Binding a minibinder to ammonia monooxygenase

This site on ammonia monooxygenase poses a problem of mixed chemistry. Its strands, helices and loops set hydrophobic side chains among charged and polar ones, so a binder must cover the greasy parts without leaving polar groups cut off from both water and a partner. The binder here was an 84-residue miniprotein. All structures and binding outcomes below were computed rather than measured.

Target sequence: MRTLSKILRADDQNSQLSFMCPGCKQVHIIKHGDGSGPRWAWNGDVEKPTFAPSILVRGKTLTDKGNRDIEDWREAGCPKGDQPFESVARVCHSFVTHGQIQFLADSTHELAGQTVDLPEFTE

Starting binder sequence: NIFKGVYIEFDKGFEKLRIQVFEHEKEVKEILSKLTKIQIKELMSMLTQAMGYDQLFINNMSLEDARAIFFYILKEYHEELENR

Modelled complex:
Amino acid sequence: MRTLSKILRADDQNSQLSFMCPGCKQVHIIKHGDGSGPRWAWNGDVEKPTFAPSILVRGKTLTDKGNRDIEDWREAGCPKGDQPFESVARVCHSFVTHGQIQFLADSTHELAGQTVDLPEFTE
Amino acid sequence: NIFKGVYIEFDKGFEKLRIQVFEHEKEVKEILSKLTKIQIKELMSMLTQAMGYDQLFINNMSLEDARAIFFYILKEYHEELENR
């Protein structure tokens, strides 16, 4: 990944953009420009990016039990077989406009319905 | 041959990454052991996006567990493709 600004990174081909989501506390990746698959328009601003349309990220996170089970699985040498890591669904639905991220109310994290600045990458 | 392995190309290179993990398991594990949690989060997002799977949010997971689960998912995906 290649640094474009304190808040925005790109791949070597400049076809994917990455930013830190303060709601998920995890990196989100979107594609822009020409090519196959879903694409976002980007205003080209690395300091105050705007992406269109909205960004919908669906996924899952492990419960406390799921995290204990994965730790036990790792300590057992990562055996093949059933991997029953208990999880719950997560949704992060947002608009990124002028360097801010607005979370829609259907997001399942604590910033749902709020607008905040995109954070700087700290690592 | 270095795994070419300081970078990962998911659009063309997901197939290449999967093959390198299969052929160079020790080297891939060593590279993963040097990555930060942010870098593992980026790789996890790329892997799940390339596979068409839902995201796995790893924020509440230790770095060691995140590395292990990422490597395991990559190996399982390779095995699924071989069995088609």

Each variant was built on the current lead and compared with it, beginning with the starting binder, which could not be placed on the target with confidence.

With lysine in place of Ile38 and glutamate in place of Asp65, predicted affinity declined relative to the start. These positions lay in the binder's third and fourth helices. Neither design had a dependable pose, so contacts could not explain the decline or tie it to either change.

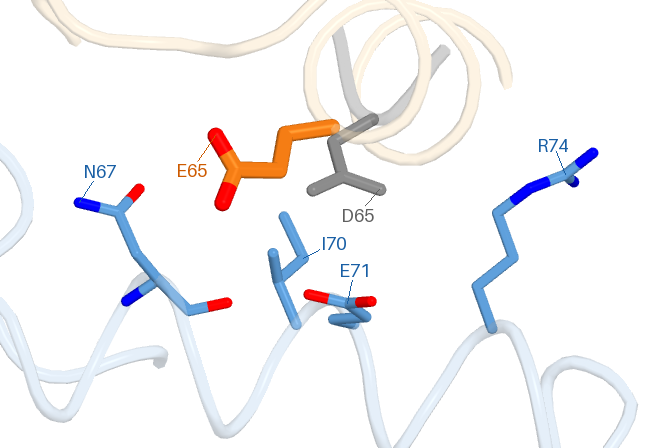
Glutamate in place of binder Asp65, with the old side chain gray, the new one orange, and target Asn67, Ile70, Glu71 and Arg74 blue. Dashes in these pictures mark polar contacts in a single prediction; a bond that most other predictions lack is treated as absent in the text.

The variant with glutamine in place of Asp54 registered a loss in computed affinity. The change removed a negative charge from a binder loop and lengthened the side chain, but the binding mode stayed uncertain, and so did the reason.

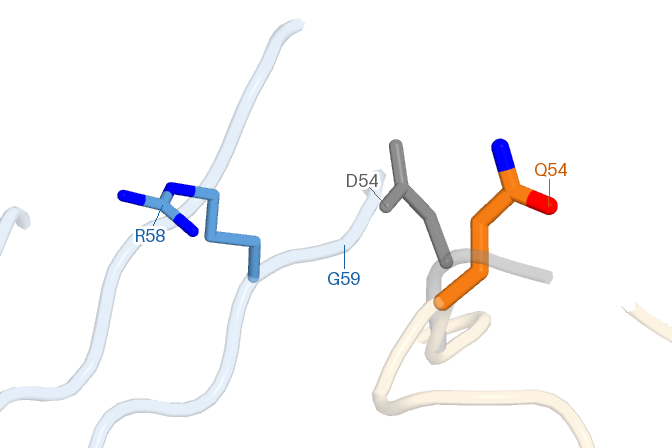
Glutamine in place of binder Asp54, with target Arg58 and Gly59.

Next came alanine in place of Gln55, which hurt predicted binding. It cut the neighbouring loop residue back to a methyl group. Again there were no reliable contacts to interpret, and the start remained the current lead.

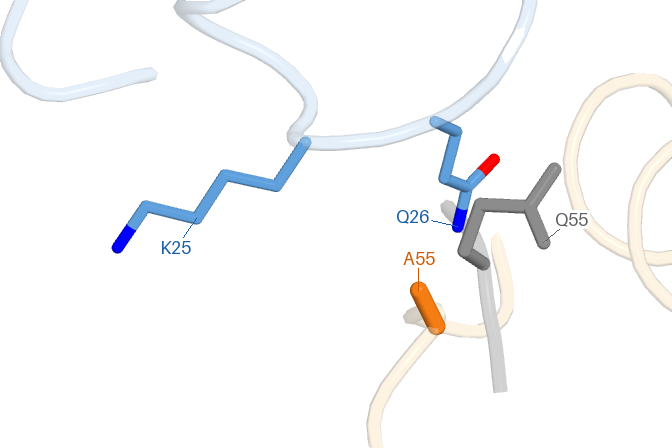
Alanine in place of binder Gln55, with target Lys25 and Gln26 and the old binder laid onto the new pose.

Valine in place of Ser45 ranked far above the current lead in predicted affinity. The binder now took a defined position, with Val45 on its third helix resting against Ile29 on a target strand. Serine's hydroxyl is a poor partner for isoleucine, whereas valine offers a compact hydrocarbon surface, and that match probably helped seat the helix. The change was kept.

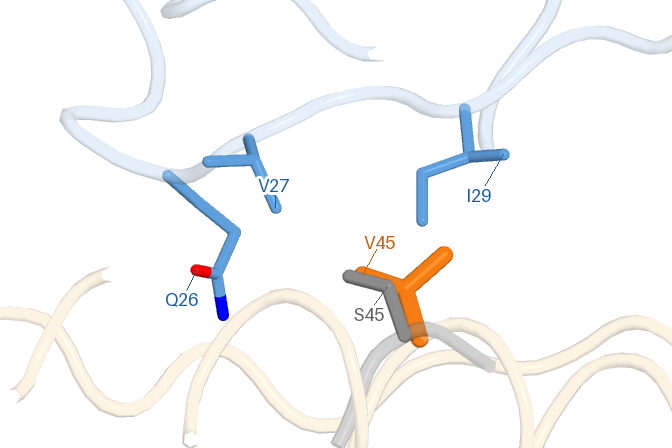
Valine in place of binder Ser45, with target Gln26, Val27 and Ile29.

With phenylalanine in place of Val45 and glutamate in place of Leu56, modelled affinity fell steeply. Previously Val45 had touched target Ile29, and the backbone of loop residue Leu56 had hydrogen-bonded to target Gln26. The variant had no trustworthy placement. The ring may have been too bulky, but the new charge could also have been responsible.

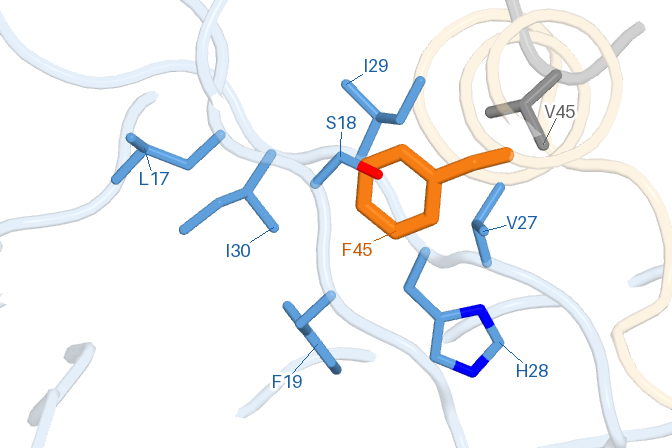
Phenylalanine in place of binder Val45, laid onto the earlier pose, with target residues including Ser18, Val27 and Ile29.

Tryptophan in place of Val45, together with histidine in place of Asp65, brought a large loss in predicted affinity. Binder Asp65 had lain against Ile70, Glu71 and Arg74 of a target helix, forming a salt bridge with the arginine despite the nearby negative glutamate. The variant could not be positioned reliably. Crowding at position 45 would fit both aromatic results, although removing the acid offered another explanation here.

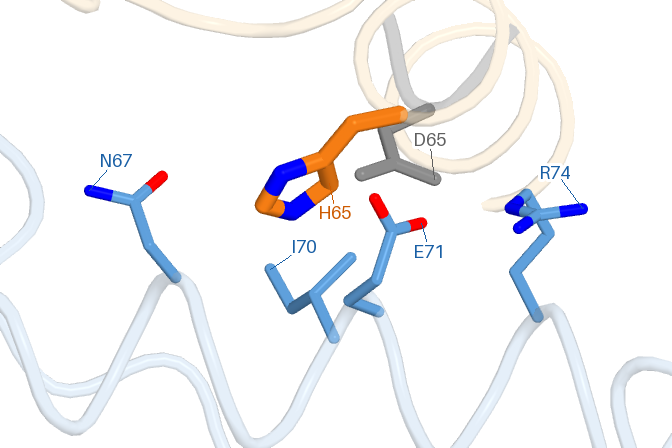
Histidine in place of binder Asp65, with target Asn67, Ile70, Glu71 and Arg74.

Then came phenylalanine in place of Glu9 and leucine in place of Ile69, which together helped predicted binding. Loop position 9 had no lasting contact with the target before or after. On the fourth helix, Ile69 had touched target Ile70, Trp73 and Phe85, while leucine kept only Ile70. Elsewhere, binder Phe57 gained contact with target Gln26. These shifts did not clearly explain the gain, and both changes were carried forward.

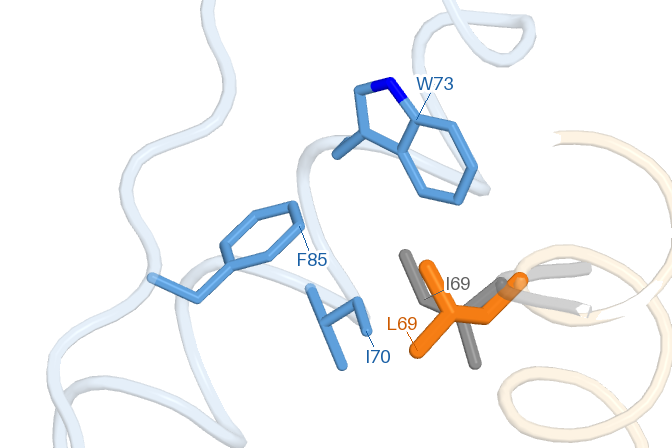
Leucine in place of binder Ile69, with target Ile70, Trp73 and Phe85.

Phenylalanine in place of Gln55 with alanine in place of Glu79 was predicted to fall far below the current lead. Binder Gln55 had hydrogen-bonded to the backbone of target Val27, leaned on Val57, and paired its own backbone with those of Arg58 and Lys60. Glu79, on the binder's fourth helix, had formed a salt bridge with target Lys80. No convincing pose remained. Since alanine at 55 had also fared worse, glutamine plausibly suited these strands, though this pair of changes did not isolate it.

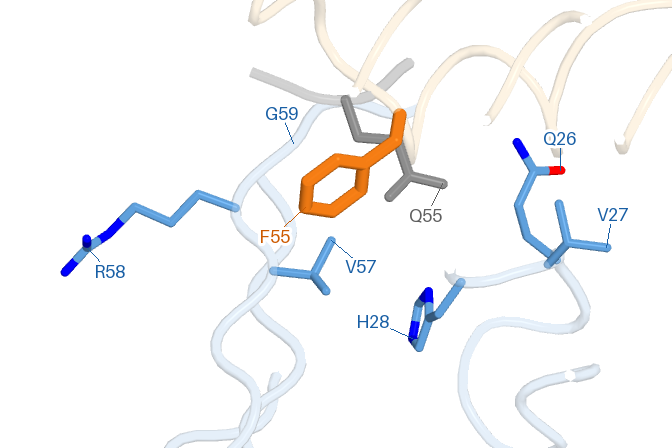
Phenylalanine in place of binder Gln55, laid onto the earlier pose, with target residues including Val27, Val57 and Arg58.

With glutamine in place of Lys41, computed affinity was on par with the current lead. Both side chains reached from the third helix to target Gln26, and glutamine added a hydrogen bond to the backbone of target Val27. Binder Asn59 gained a backbone hydrogen bond to Gln26, but binder Ile38 lost touch with target Glu123, as did Phe57 with target Gly59 and Lys60. Gains and losses may have cancelled, and the variant was set aside.

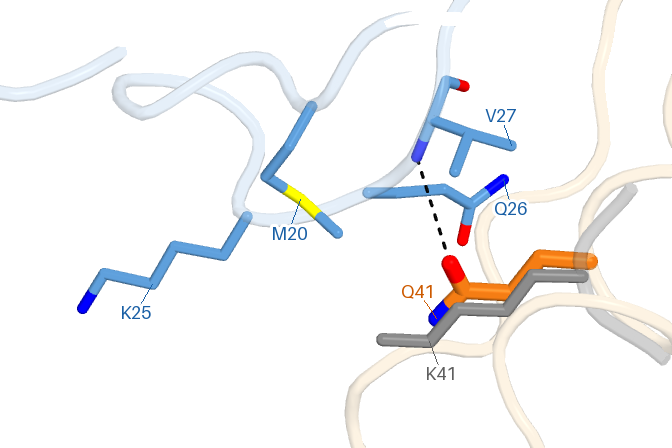
Glutamine in place of binder Lys41, with target Met20, Lys25, Gln26 and Val27.

Serine in place of Phe10 gave a gain in predicted affinity. Phenylalanine had made no persistent target contact, whereas serine touched target Gln13. Next door, binder Phe9 now lay against target Met1, and its backbone hydrogen-bonded to target Asn14 and Gln16. The smaller residue probably let this loop approach more closely, and the variant became the current lead.

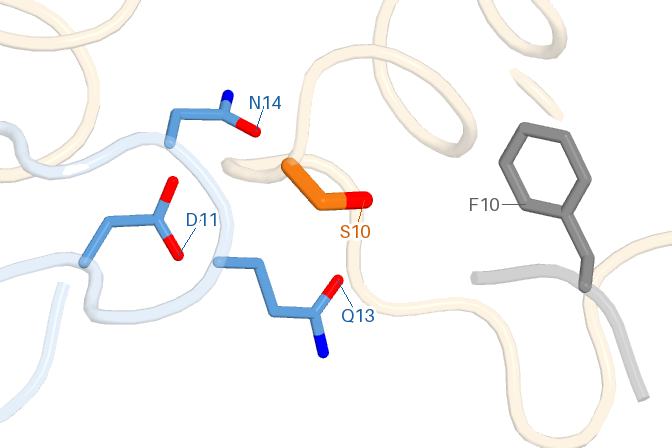
Serine in place of binder Phe10, with target Asp11, Gln13 and Asn14 and the old binder laid onto the new pose.

As for methionine in place of Ser10, it hurt modelled binding. The contact with target Gln13 disappeared, along with those binder Phe9 had just acquired, although binder Leu69 picked up target Trp73. Methionine thus behaved much like phenylalanine, suggesting that a large hydrophobic residue here kept the loop from settling. Serine stayed.

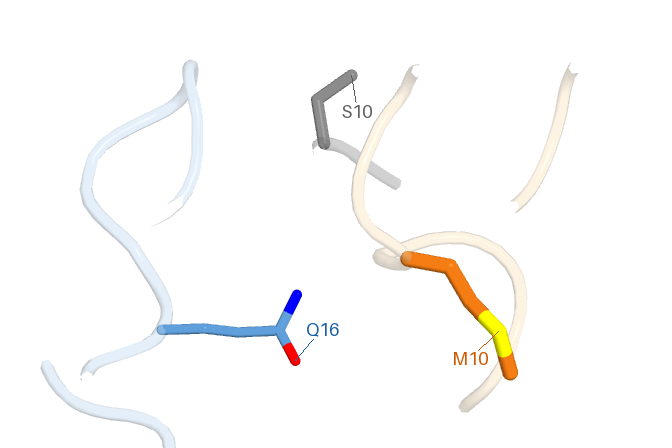
Methionine in place of binder Ser10, with target Gln16 and the old binder laid onto the new pose.

Aspartate in place of Tyr7, combined with glutamine in place of Lys41, ranked above the current lead in the predictions. Loop residue Tyr7 had rested on target Asp11. Aspartate instead touched target Asp12 and hydrogen-bonded to its backbone, despite sitting near both acids. Position 41 traded a hydrogen bond to the backbone of target Lys25 for one to that of Val27.

Elsewhere, binder Asp11 gained a hydrogen bond to target Gln16, binder Ile38 met target Val27, and the backbone of binder Ile58 bonded to target Gln26, while contacts with target Gln13 and Asn14 were lost. Glutamine alone had been neutral in an earlier background, hinting that the gain involved Asp7 or the combination. Both changes were kept.

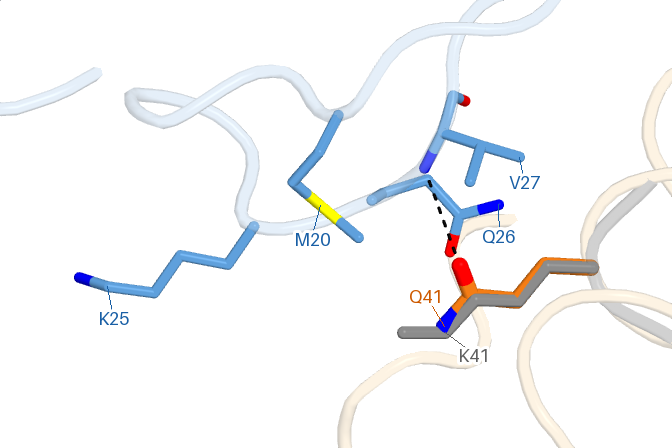
Glutamine in place of binder Lys41, shown beside target Met20, Lys25, Gln26 and Val27.

With threonine in place of Ile38 and valine in place of Gln49, both on the third helix, predicted affinity roughly matched the current lead. Ile38 had nestled against target Arg9, Val27 and Phe121. Threonine kept the latter two contacts and hydrogen-bonded to target Arg9 and Glu123. Valine, lacking an amide, lost Gln49's hydrogen bond to the backbone of target Ile29. The effects may have offset each other, and neither change was retained.

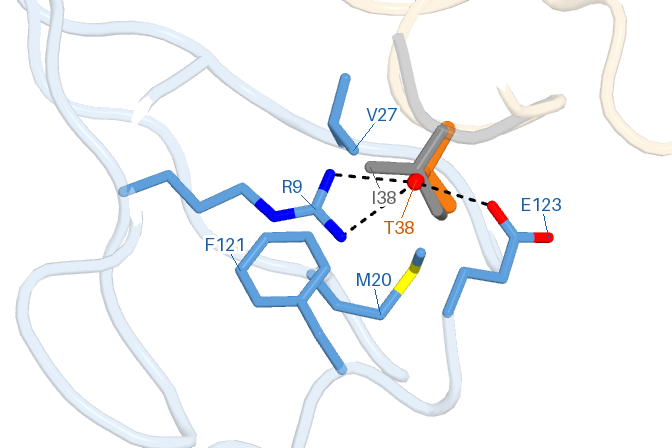
Threonine in place of binder Ile38, with target Arg9, Met20, Val27, Phe121 and Glu123.

Tryptophan in place of Phe57 produced essentially no change in computed affinity. From its loop, phenylalanine already touched target Cys24, Gln26, Val57, Gly59, Lys60, Thr61 and Arg90, and paired backbone to backbone with Lys60. Tryptophan preserved all this and also reached target Arg58. The surface apparently had room for a larger ring without rewarding it, and phenylalanine stayed.

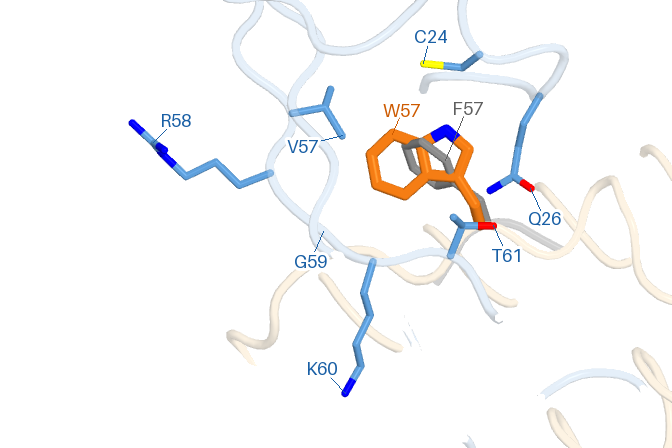
Tryptophan in place of binder Phe57, with target Cys24, Gln26 and Val57 through Thr61.

Next were threonine in place of Ser10 and isoleucine in place of Glu42, which together weakened predicted binding. Ser10 by now only grazed the target. With threonine, the loop regained target Gln13 and Asn14, but binder Asp7 let go of target Asp12. On the third helix, Glu42 had formed a salt bridge with target Arg9 and hydrogen bonds to target Ser18 and the Met1 backbone. Isoleucine merely rested against target Met1, Val27 and Ile29. Losing that polar network was a plausible cause, though the changes were not tested separately.

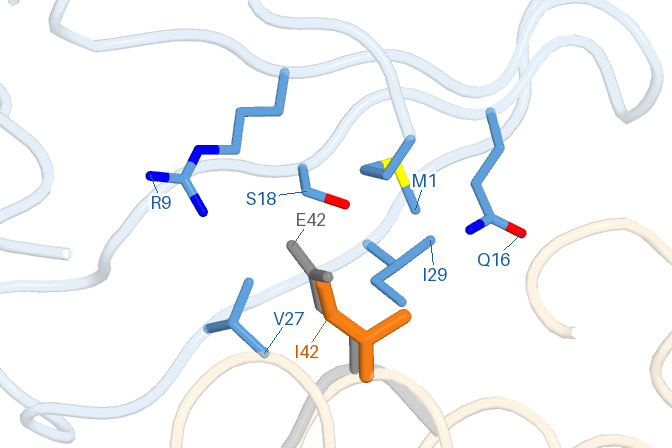
Isoleucine in place of binder Glu42, with target Met1, Arg9, Gln16, Ser18, Val27 and Ile29.

With methionine in place of Gln41, modelled affinity was on par with the current lead. Methionine gave up the hydrogen bond to the backbone of target Val27 but lay against both Gln26 and Val27. Nonpolar contact seemed able to stand in for that bond, and the lead was unchanged.

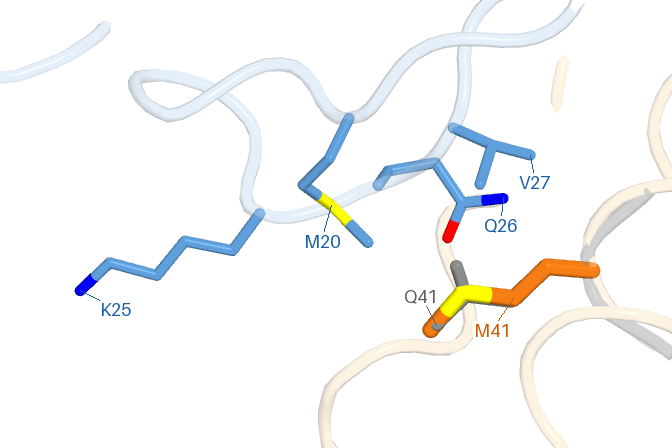
Methionine in place of binder Gln41, with target Met20, Lys25, Gln26 and Val27.

Tyrosine in place of Glu79 came out about level with the current lead in predicted affinity. The salt bridge to target Lys80 vanished, and tyrosine found no consistent target partner. The bridge therefore probably contributed little, as is common when water competes for both charges. Tyrosine was not adopted.

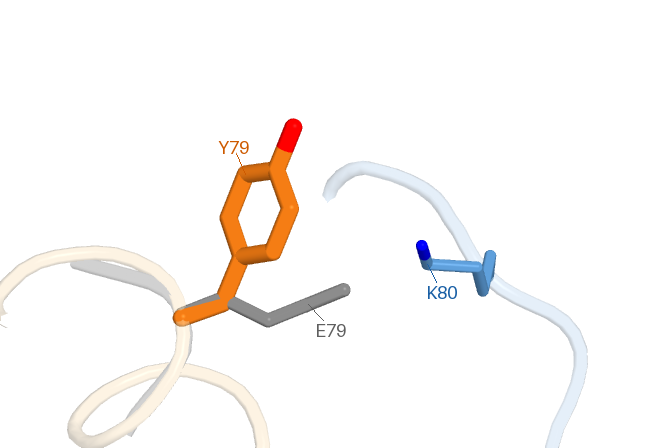
Tyrosine in place of binder Glu79, with target Lys80.

The best design overall carried aspartate in place of Tyr7, phenylalanine in place of Glu9, serine in place of Phe10, glutamine in place of Lys41, valine in place of Ser45 and leucine in place of Ile69. It was predicted to bind far better than the start, with a confidently modelled interface.

Final binder sequence: NIFKGVDIFSDKGFEKLRIQVFEHEKEVKEILSKLTKIQIQELMVMLTQAMGYDQLFINNMSLEDARALFFYILKEYHEELENR

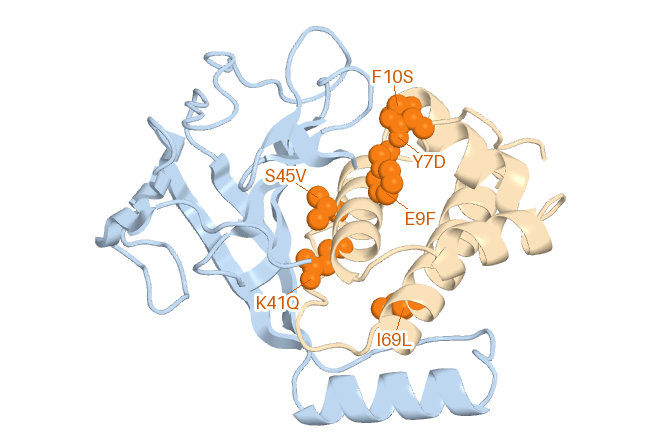
The whole final complex, with the target pale blue, the binder pale orange and the side chains that differ from the start as orange spheres.

The predictions most clearly favored a compact hydrophobic residue at binder position 45, facing target Ile29. Along the same helix, they appeared to favor glutamate at 42 for target Arg9 and Ser18, while position 41 accepted lysine, glutamine or methionine. In the following loop, they favored glutamine at 55 and accepted either phenylalanine or tryptophan at 57, with the backbone paired to target Arg58 and Lys60. Serine suited position 10 better than large hydrophobic residues did. On the fourth helix, the favored design set Asp65 against target Arg74 and Leu69 against target Ile70 and Trp73, whereas the charge at 79 was dispensable. The predictions argued against glutamine at 54 and alanine at 55 and, less certainly because those changes came in pairs, against aromatic rings at 45 or 55 and removal of the acids at 42 or 65.